Side-chain changes in a minibinder against a Streptomyces acyl carrier protein

The target is an acyl carrier protein from Streptomyces, one of a family that holds growing chains during fatty acid and polyketide synthesis.

Target sequence: MPGTTGQRTESRQAALQDWLTTEIAQLLGTEPQDIDRSAAFGEYGLESISGLTLAAAIEDHLGIEVDPTVVWDHPSIDALATHLIEAQAATS

Starting binder, a helical design of 91 residues: SREEEKAILRAEIRALREEERKVRIKIRPWLKILAELEQIRADLEAHGHHGDVEVNTAIATVKAILDKLAGEFMPLKAKREKLERKLNALN

Folding the sequences together gives this model.
């Protein structure tokens, strides 16, 4: 059952996690390696407006529409990446 | 009937998604303006000009507009998600 599709999803998820980490590091003015991907965005002080900016960047990066509040609905890099992979699969 | 209830829910969900979209398209232009204002502030600070009242006021104003738009979006989404759960429960 888990075959080539499962491995591709994991690779896309890892790449998306890396990209999200870089974008958030830029928004915070910090280094990507200092970002805890499992921590809630509120724990390291991401402003709500930065979440709107990130949602717009996600739309541009992935070519899909996302809710402007998606960052707060899925409040860690890991949770957000999982959601976005699912959203991409739904729009195939 | 059950099928009539589903049809009503689907129509209401479609209407809410349209309203969500109308709000979403307003957000992008304001995000561009905010990014430009923040760049202006960064340039001022790089030249030793901190706490510029006019640029900080403009930034705060644009942030308030964006917060209002996000606040308009959230209730529409919450209502739509509630209706989607009702529709799913009928299946």
């Amino acid at each position: 059952m888990p075959g080539t599709t499962g491995q591709r999803t994991e690779s896309r998820q890892a790449a998306l996690q890396d990209w999200l980490t870089t974008e958030i590091a830029q928004l915070l003015g910090t280094e990507p390696q200092d970002i805890d991907r499992s921590a809630a965005f509120g724990e390291y002080g991401l402003e709500s407006i930065s979440g709107l900016t990130l949602a717009a960047a996600i739309e541009d990066h992935l070519g899909i529409e996302v809710d402007p509040t998606v960052v707060w609905d899925h409040p860690s890099i890991d949770a957000l990446a999982t959601h976005l992979i699912e959203a991409q699969a739904a729009t195939s | 009937s059950r099928e009539e209830e589903k049809a009503i829910l689907r129509a209401e969900i479609r209407a809410l998604r349209e309203e969500e979209r109308k709000v979403r398209i307003k957000i992008r232009p304001w995000l561009k303006i905010l990014a430009e204002l923040e760049q202006i502030r960064a340039d001022l600070e790089a030249h030793g000009h901190h706490g510029d009242v006019e640029v900080n006021t403009a930034i705060a104003t644009v942030k308030a507009i964006l917060d209002k738009l996000a606040g308009e979006f959230m209730p529409l989404k919450a209502k739509r998600e509630k209706l989607e759960r009702k529709l799913n429960a009928l299946n």

The site on the target combines a largely nonpolar patch (I49, L52, T53, A55 and A56 on a helix, with V66, P68 and T69 in a loop) with the acidic residues E47, E59, D60, E65, D67 and D73. All structures and binding effects here come from computation, not measurement. Each variant is made from the incumbent, the best design so far, and compared with it.

R28Y replaces an arginine on binder helix 1 that rests against target A56 and forms salt bridges with E59 and D60. The resulting binder is predicted to be far looser than the incumbent. It has no reliable placement on the target, plausibly because a neutral ring cannot replace those charge pairs.

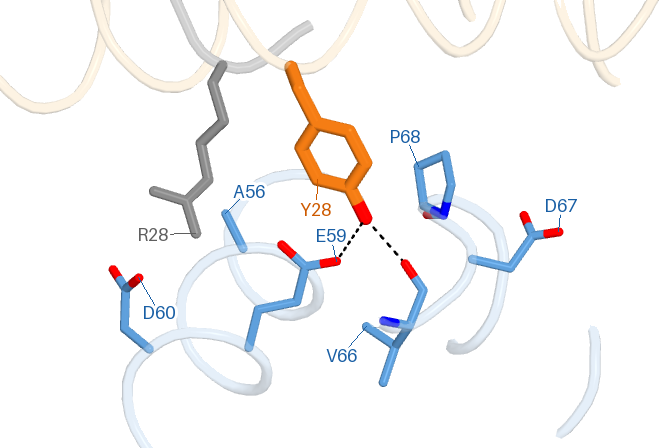
R28Y near target A56, E59 and D60, with the old side chain in gray, the new one in orange and target residues in blue. The close-ups each come from a single predicted structure, whose polar contacts are dashed; the discussion ignores those that don't recur across predictions.

L34M changes a helix 1 leucine that only grazes target I49. Versus the incumbent, this variant is predicted to be the weaker binder. Methionine finds no lasting contact, although binder R24 gains a salt bridge to target E59. The small contact differences do not clearly explain the loss.

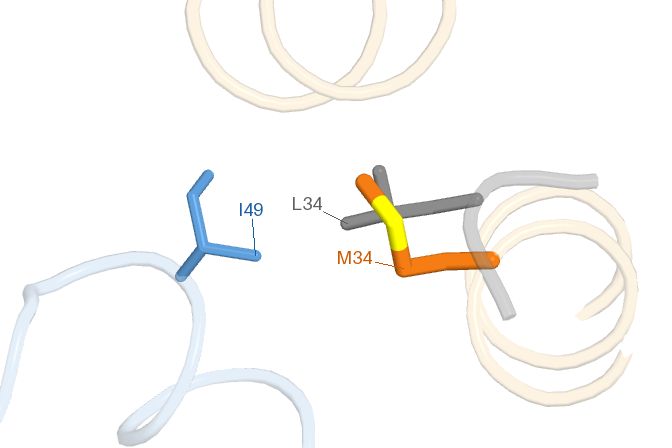
L34M beside target I49.

K63M alters a helix 2 lysine that pairs with target E47 and lies against I49. Were the binder to take it on, the expected result would be weaker binding. Methionine keeps the I49 contact but loses the salt bridge, suggesting that the charge is useful in this pose.

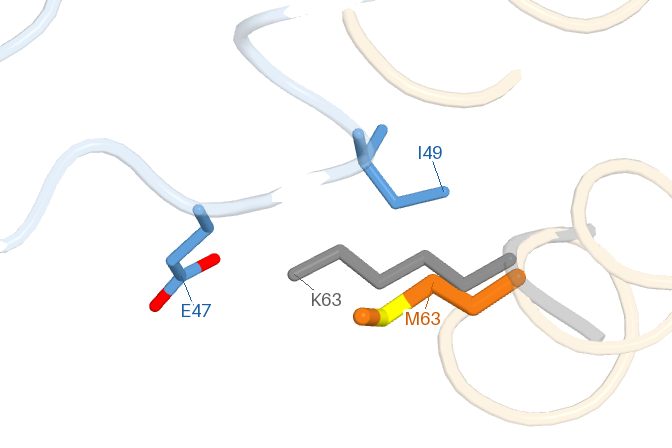
K63M with target E47 and I49.

L66A/K77N changes two helix 2 residues: L66 touches target I49 and L52, while K77 pairs with target D67 and D73. This form performs far worse than the incumbent in the prediction, and no bound arrangement can be trusted. Lost nonpolar bulk, lost charge or both could be responsible.

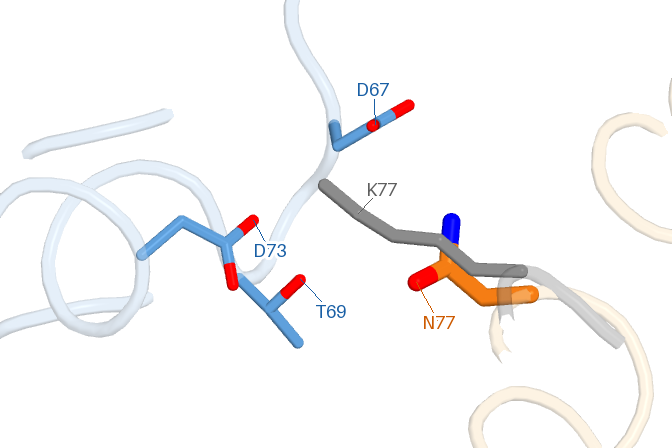
K77N near target D67, T69 and D73, with the variant laid onto the earlier design's pose.

M74F replaces a helix 2 methionine that leans on target T69. If we introduce it, we see much looser modelled binding. The binder's placement becomes uncertain, perhaps because a rigid ring cannot fit where the flexible methionine does.

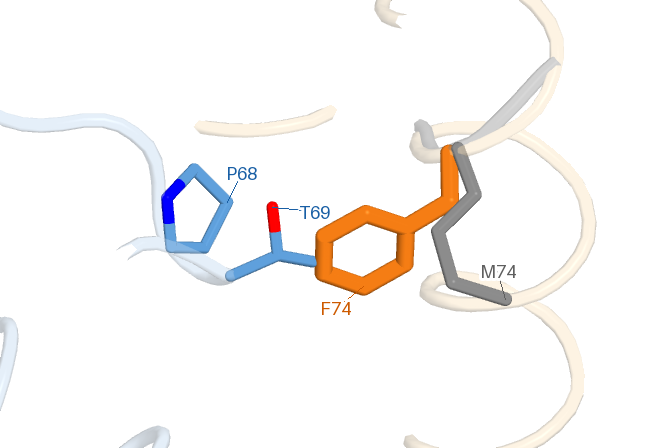
M74F near target P68 and T69, with the variant overlaid on the earlier pose.

R21Y changes a helix 1 arginine that has no persistent target contact. The resulting binder is predicted to be about as tight as the incumbent, so the starting design stays. Tyrosine also finds no partner. Elsewhere, binder R24 gains bonds to target E59 and the V66 backbone, and binder D67 hydrogen-bonds to target S48, with no evident net benefit.

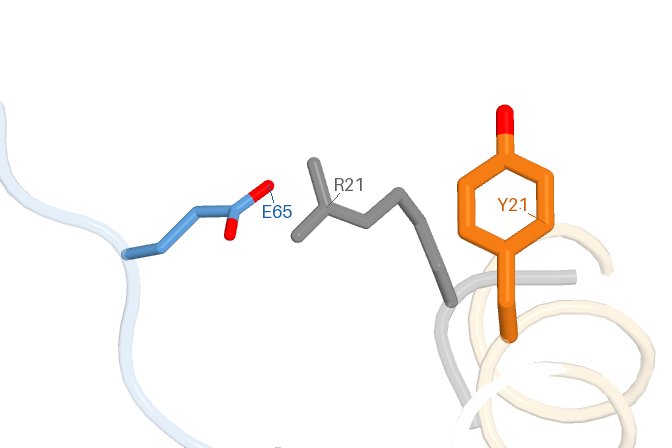
R21Y beside target E65.

R24F replaces a helix 1 arginine that forms a salt bridge with target E65. Versus the incumbent, this variant is predicted to be the stronger binder, and it is carried forward. The ring settles against target L52, A55, A56 and P68, and the pose shifts. Binder R17 now pairs with target D67, while binder R21 pairs with target E59 and lies along E65. Binder E20 moves away from the like charge of target D67, and binder I27 and L31 give up contacts with target P68 and L52, respectively. Covering the nonpolar patch while other arginines engage the acids probably accounts for the gain.

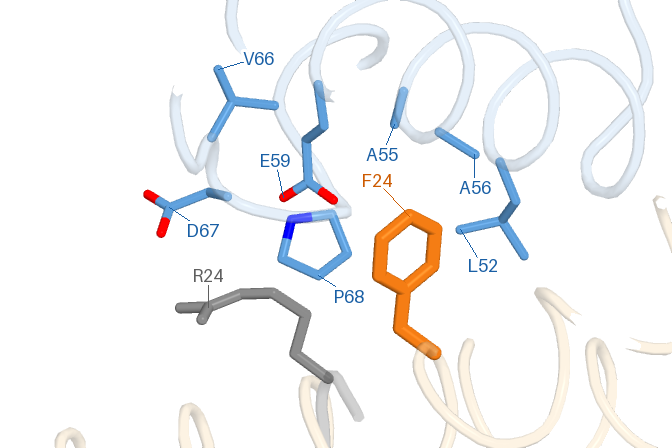
R24F among target L52, A55, A56, E59 and P68.

F24I puts a branched aliphatic side chain in place of that ring on target L52, A55, A56 and P68. Were the binder to adopt it, the computed result would be a large loss of binding. No dependable pose emerges. Isoleucine may be too short, and the wrong shape, to span the patch.

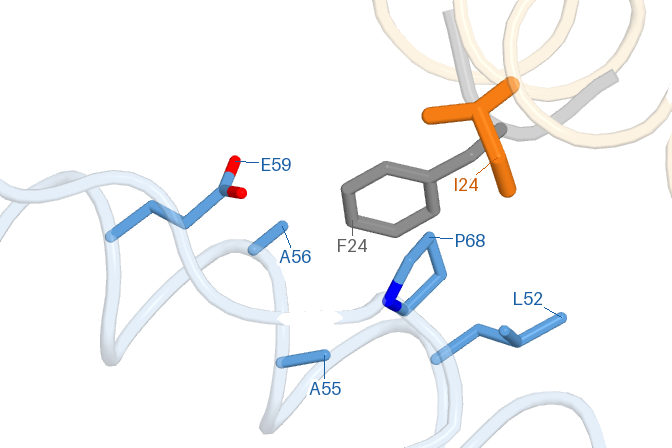
F24I near target L52, A55, A56 and P68, with the variant overlaid on the earlier pose.

F24R/V53I returns the same ring to arginine and changes binder V53, a helix 2 residue with no regular target contact. This form is predicted to perform worse than the incumbent. R24 pairs with target E59, E65 and D67 and hydrogen-bonds to the V66 backbone, while binder I53 stays unengaged. The pose shifts, binder R17 and R21 lose their salt bridges, and binder E20 again approaches target D67. This largely reverses the effects of R24F, making position 24 the likelier cause, though V53I is not tested alone.

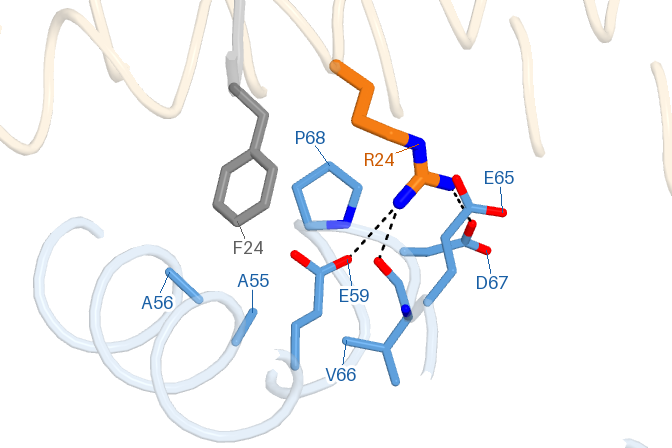
F24R with target E59, E65, V66, D67 and P68.

F73W enlarges a helix 2 ring that sits against target L52, P68 and T69. If we introduce it, we see far looser predicted binding. Tryptophan keeps those partners and adds target W72, but binder M74 loses its own contact with W72. Binder R21 also trades its hold on target P68 and the V66 backbone for a salt bridge to E65. The larger ring may disturb the surrounding fit, although the contacts hardly explain so large a drop.

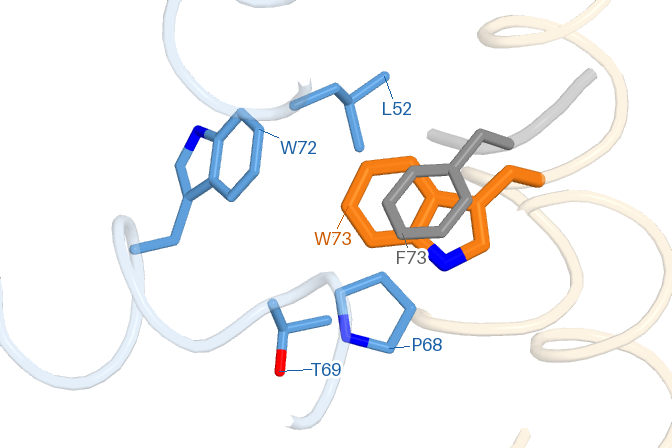
F73W among target L52, P68, T69 and W72.

R28H changes the arginine that touches target A56 and pairs with E59 and D60. The resulting binder is computed to be looser than the incumbent. Histidine retains the A56 contact and hydrogen-bonds to E59, while binder F24 reaches target E59 and binder I27 meets target L52. These additions apparently fall short of replacing the salt bridges.

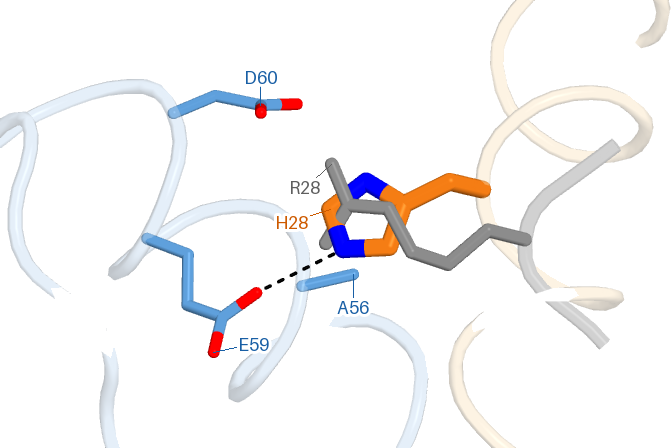
R28H with target A56, E59 and D60.

F24M exchanges the ring on target L52, A55, A56 and P68 for a flexible nonpolar chain. Versus the incumbent, this variant is expected to be much the weaker binder. Its position on the target is unresolved. Together with F24I, this suggests that the patch needs a broad, flat side chain and that hydrophobicity alone is insufficient.

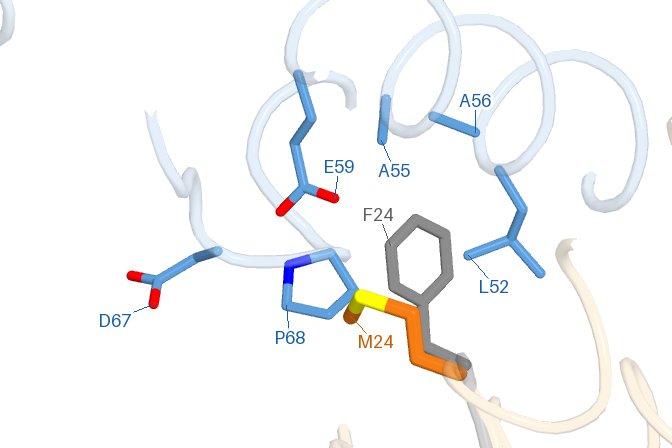
F24M near target L52, A55, A56 and P68, with the variant overlaid on the earlier pose.

R28P/E81K removes the arginine facing target A56, E59 and D60, and reverses the charge of a helix 2 glutamate near target D73. Were the binder to take on both, the predicted result would be a large loss of binding. There is no convincing pose. Proline lacks the charge and tends to distort helices, which could outweigh any repulsion relieved by E81K, but the two effects cannot be separated.

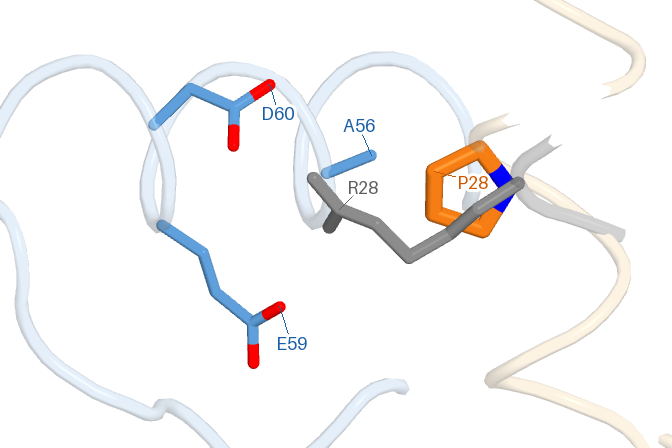
R28P near target A56, E59 and D60, with the variant overlaid on the earlier pose.

I27W enlarges a helix 1 residue that just brushes target L52. This form performs worse than the incumbent in the modelling. Tryptophan contacts target I49, L52 and T53, while binder L66 loses I49. The new ring may simply compete for surface that helix 2 already covers.

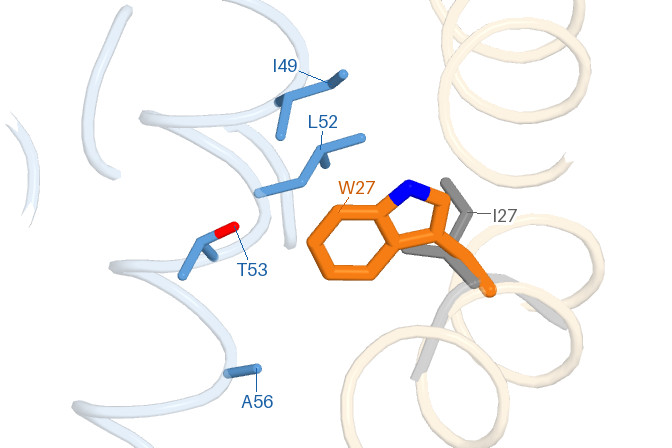
I27W among target I49, L52, T53 and A56.

R21E reverses the charge of an arginine that now pairs with target E59, lies against E65 and P68, and hydrogen-bonds to the V66 backbone. If we introduce it, we see much looser computed binding. The complex has no well-defined arrangement, consistent with losing those contacts and placing an acid among acids.

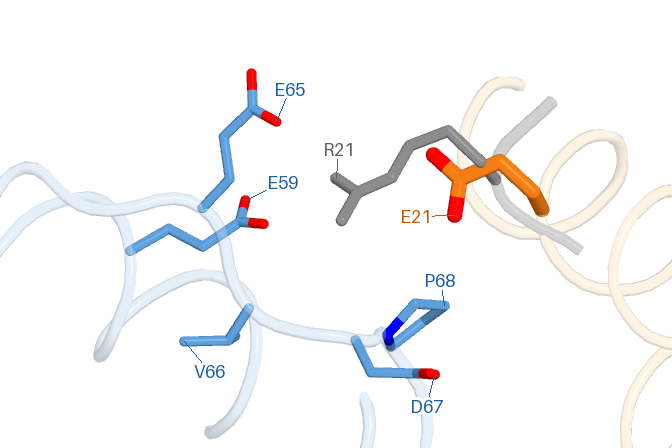
R21E with target E59, E65, V66, D67 and P68.

R21M gives that same arginine, with its salt bridge and backbone bond, a long neutral replacement. The resulting binder is predicted to be far looser than the incumbent. Again no pose is reliable, so repulsion alone is unlikely to explain R21E. A position that tolerates tyrosine in the starting design seems to depend on arginine once R24F has shifted the binder.

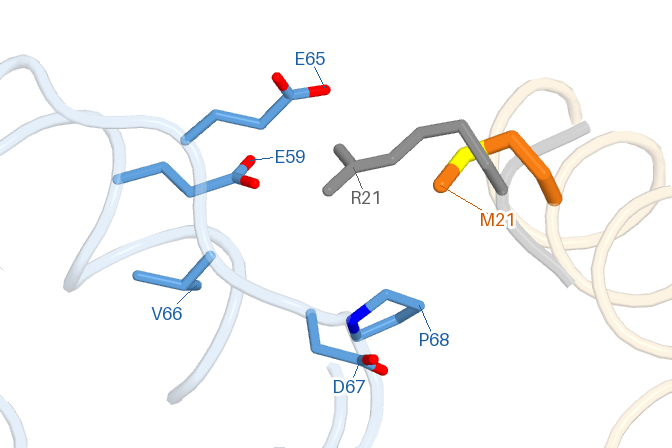
R21M with target E59, E65, V66, D67 and P68.

R28G removes the side chain that meets target A56, E59 and D60. Versus the incumbent, this variant is predicted to be by far the weaker binder. Glycine scarcely reaches A56, though binder F24 and I27 gain contacts with target E59 and L52, respectively. Lost salt bridges are the likely cause, possibly compounded by a less stable helix.

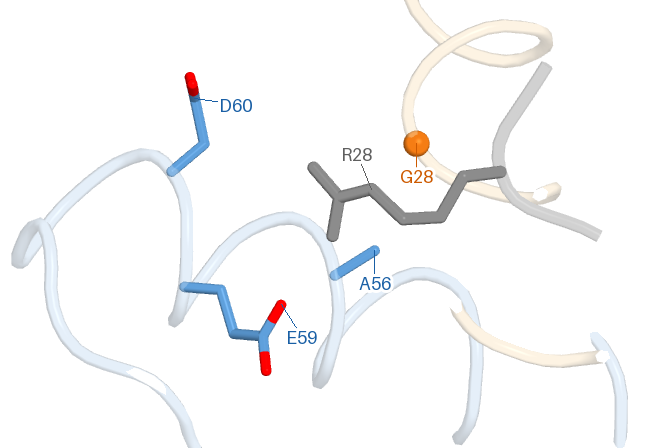
R28G with target A56, E59 and D60.

L66I/F73Y makes two conservative changes on helix 2, where L66 touches target I49 and F73 touches target L52, P68 and T69. Were the binder to take on both, the predicted result would be improved binding, so this variant becomes the incumbent. I66 keeps target I49, and Y73 keeps target P68 and T69 but leaves L52. Binder F24 also leaves L52 and gains target E59. Binder R21 exchanges target P68 and the V66 backbone for a salt bridge to E65, and binder E20 comes near target D67 again. These mixed shifts offer no clear explanation, and neither change can be credited alone.

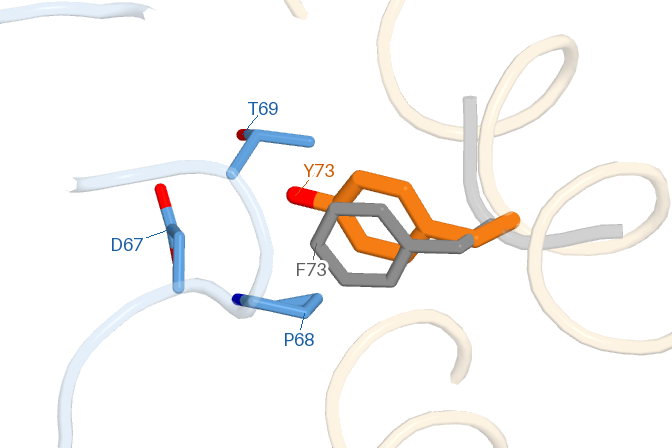
F73Y near target D67, P68 and T69, with the old binder laid onto the new pose.

A70M lengthens a helix 2 alanine that makes no sustained contact with the target. This form is predicted to perform better than the incumbent and is kept. Methionine reaches target L52, probably covering nonpolar surface that binder residues 24 and 73 have vacated.

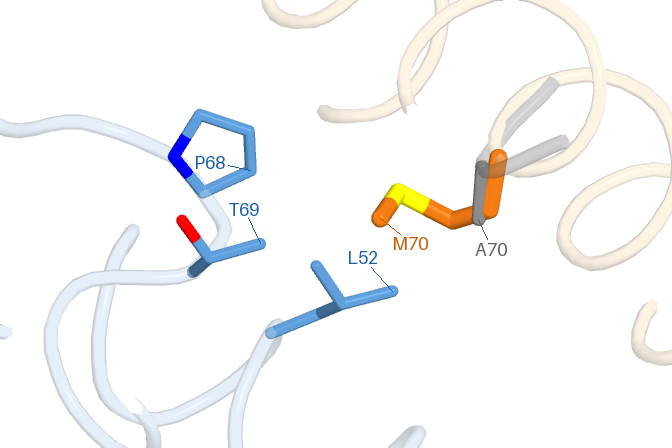
A70M with target L52, P68 and T69.

The best design overall carries R24F/L66I/A70M/F73Y. It is predicted to bind far better than the start, with a confidently modelled interface.

Final sequence: SREEEKAILRAEIRALREEERKVFIKIRPWLKILAELEQIRADLEAHGHHGDVEVNTAIATVKAIIDKLMGEYMPLKAKREKLERKLNALN

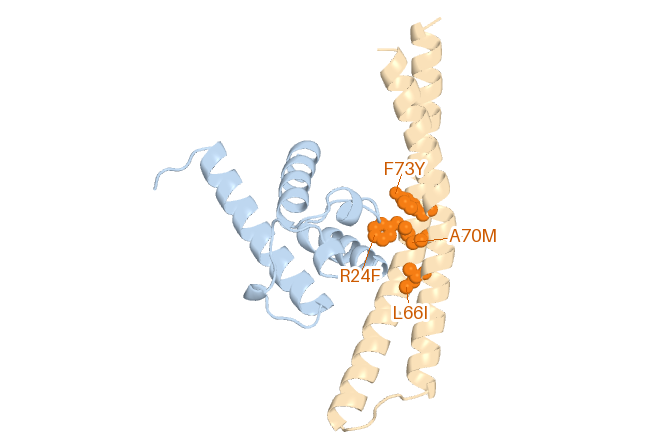
The final complex, with the target in pale blue, the binder in pale orange and side chains that differ from the start as orange spheres.

The predictions favor a binder that covers this target's nonpolar patch and meets the nearby acids with positive charges. On helix 1, that means phenylalanine at 24 over target A55, A56 and P68, arginine at 21 for target E59 and E65, and arginine at 28 for target E59 and D60. On helix 2, they favor methionine at 70 for target L52 and, as a pair, isoleucine at 66 against target I49 and tyrosine at 73 against target P68 and T69. Binder R17 and R80 pair with target D67, binder K77 pairs with target D73, and binder L31 covers target L52 and T53, although none of these is tested alone.

The predictions disfavor giving up the arginines at binder positions 21 and 28 in the final pose, replacing the ring at 24 with an aliphatic or charged chain, and placing tryptophan at 27 or 73. In the starting pose, they also prefer binder L34, K63 and M74 to the replacements tried. Added bulk appears to help where it reaches uncovered nonpolar surface, and to hurt where it displaces a neighbor's contact.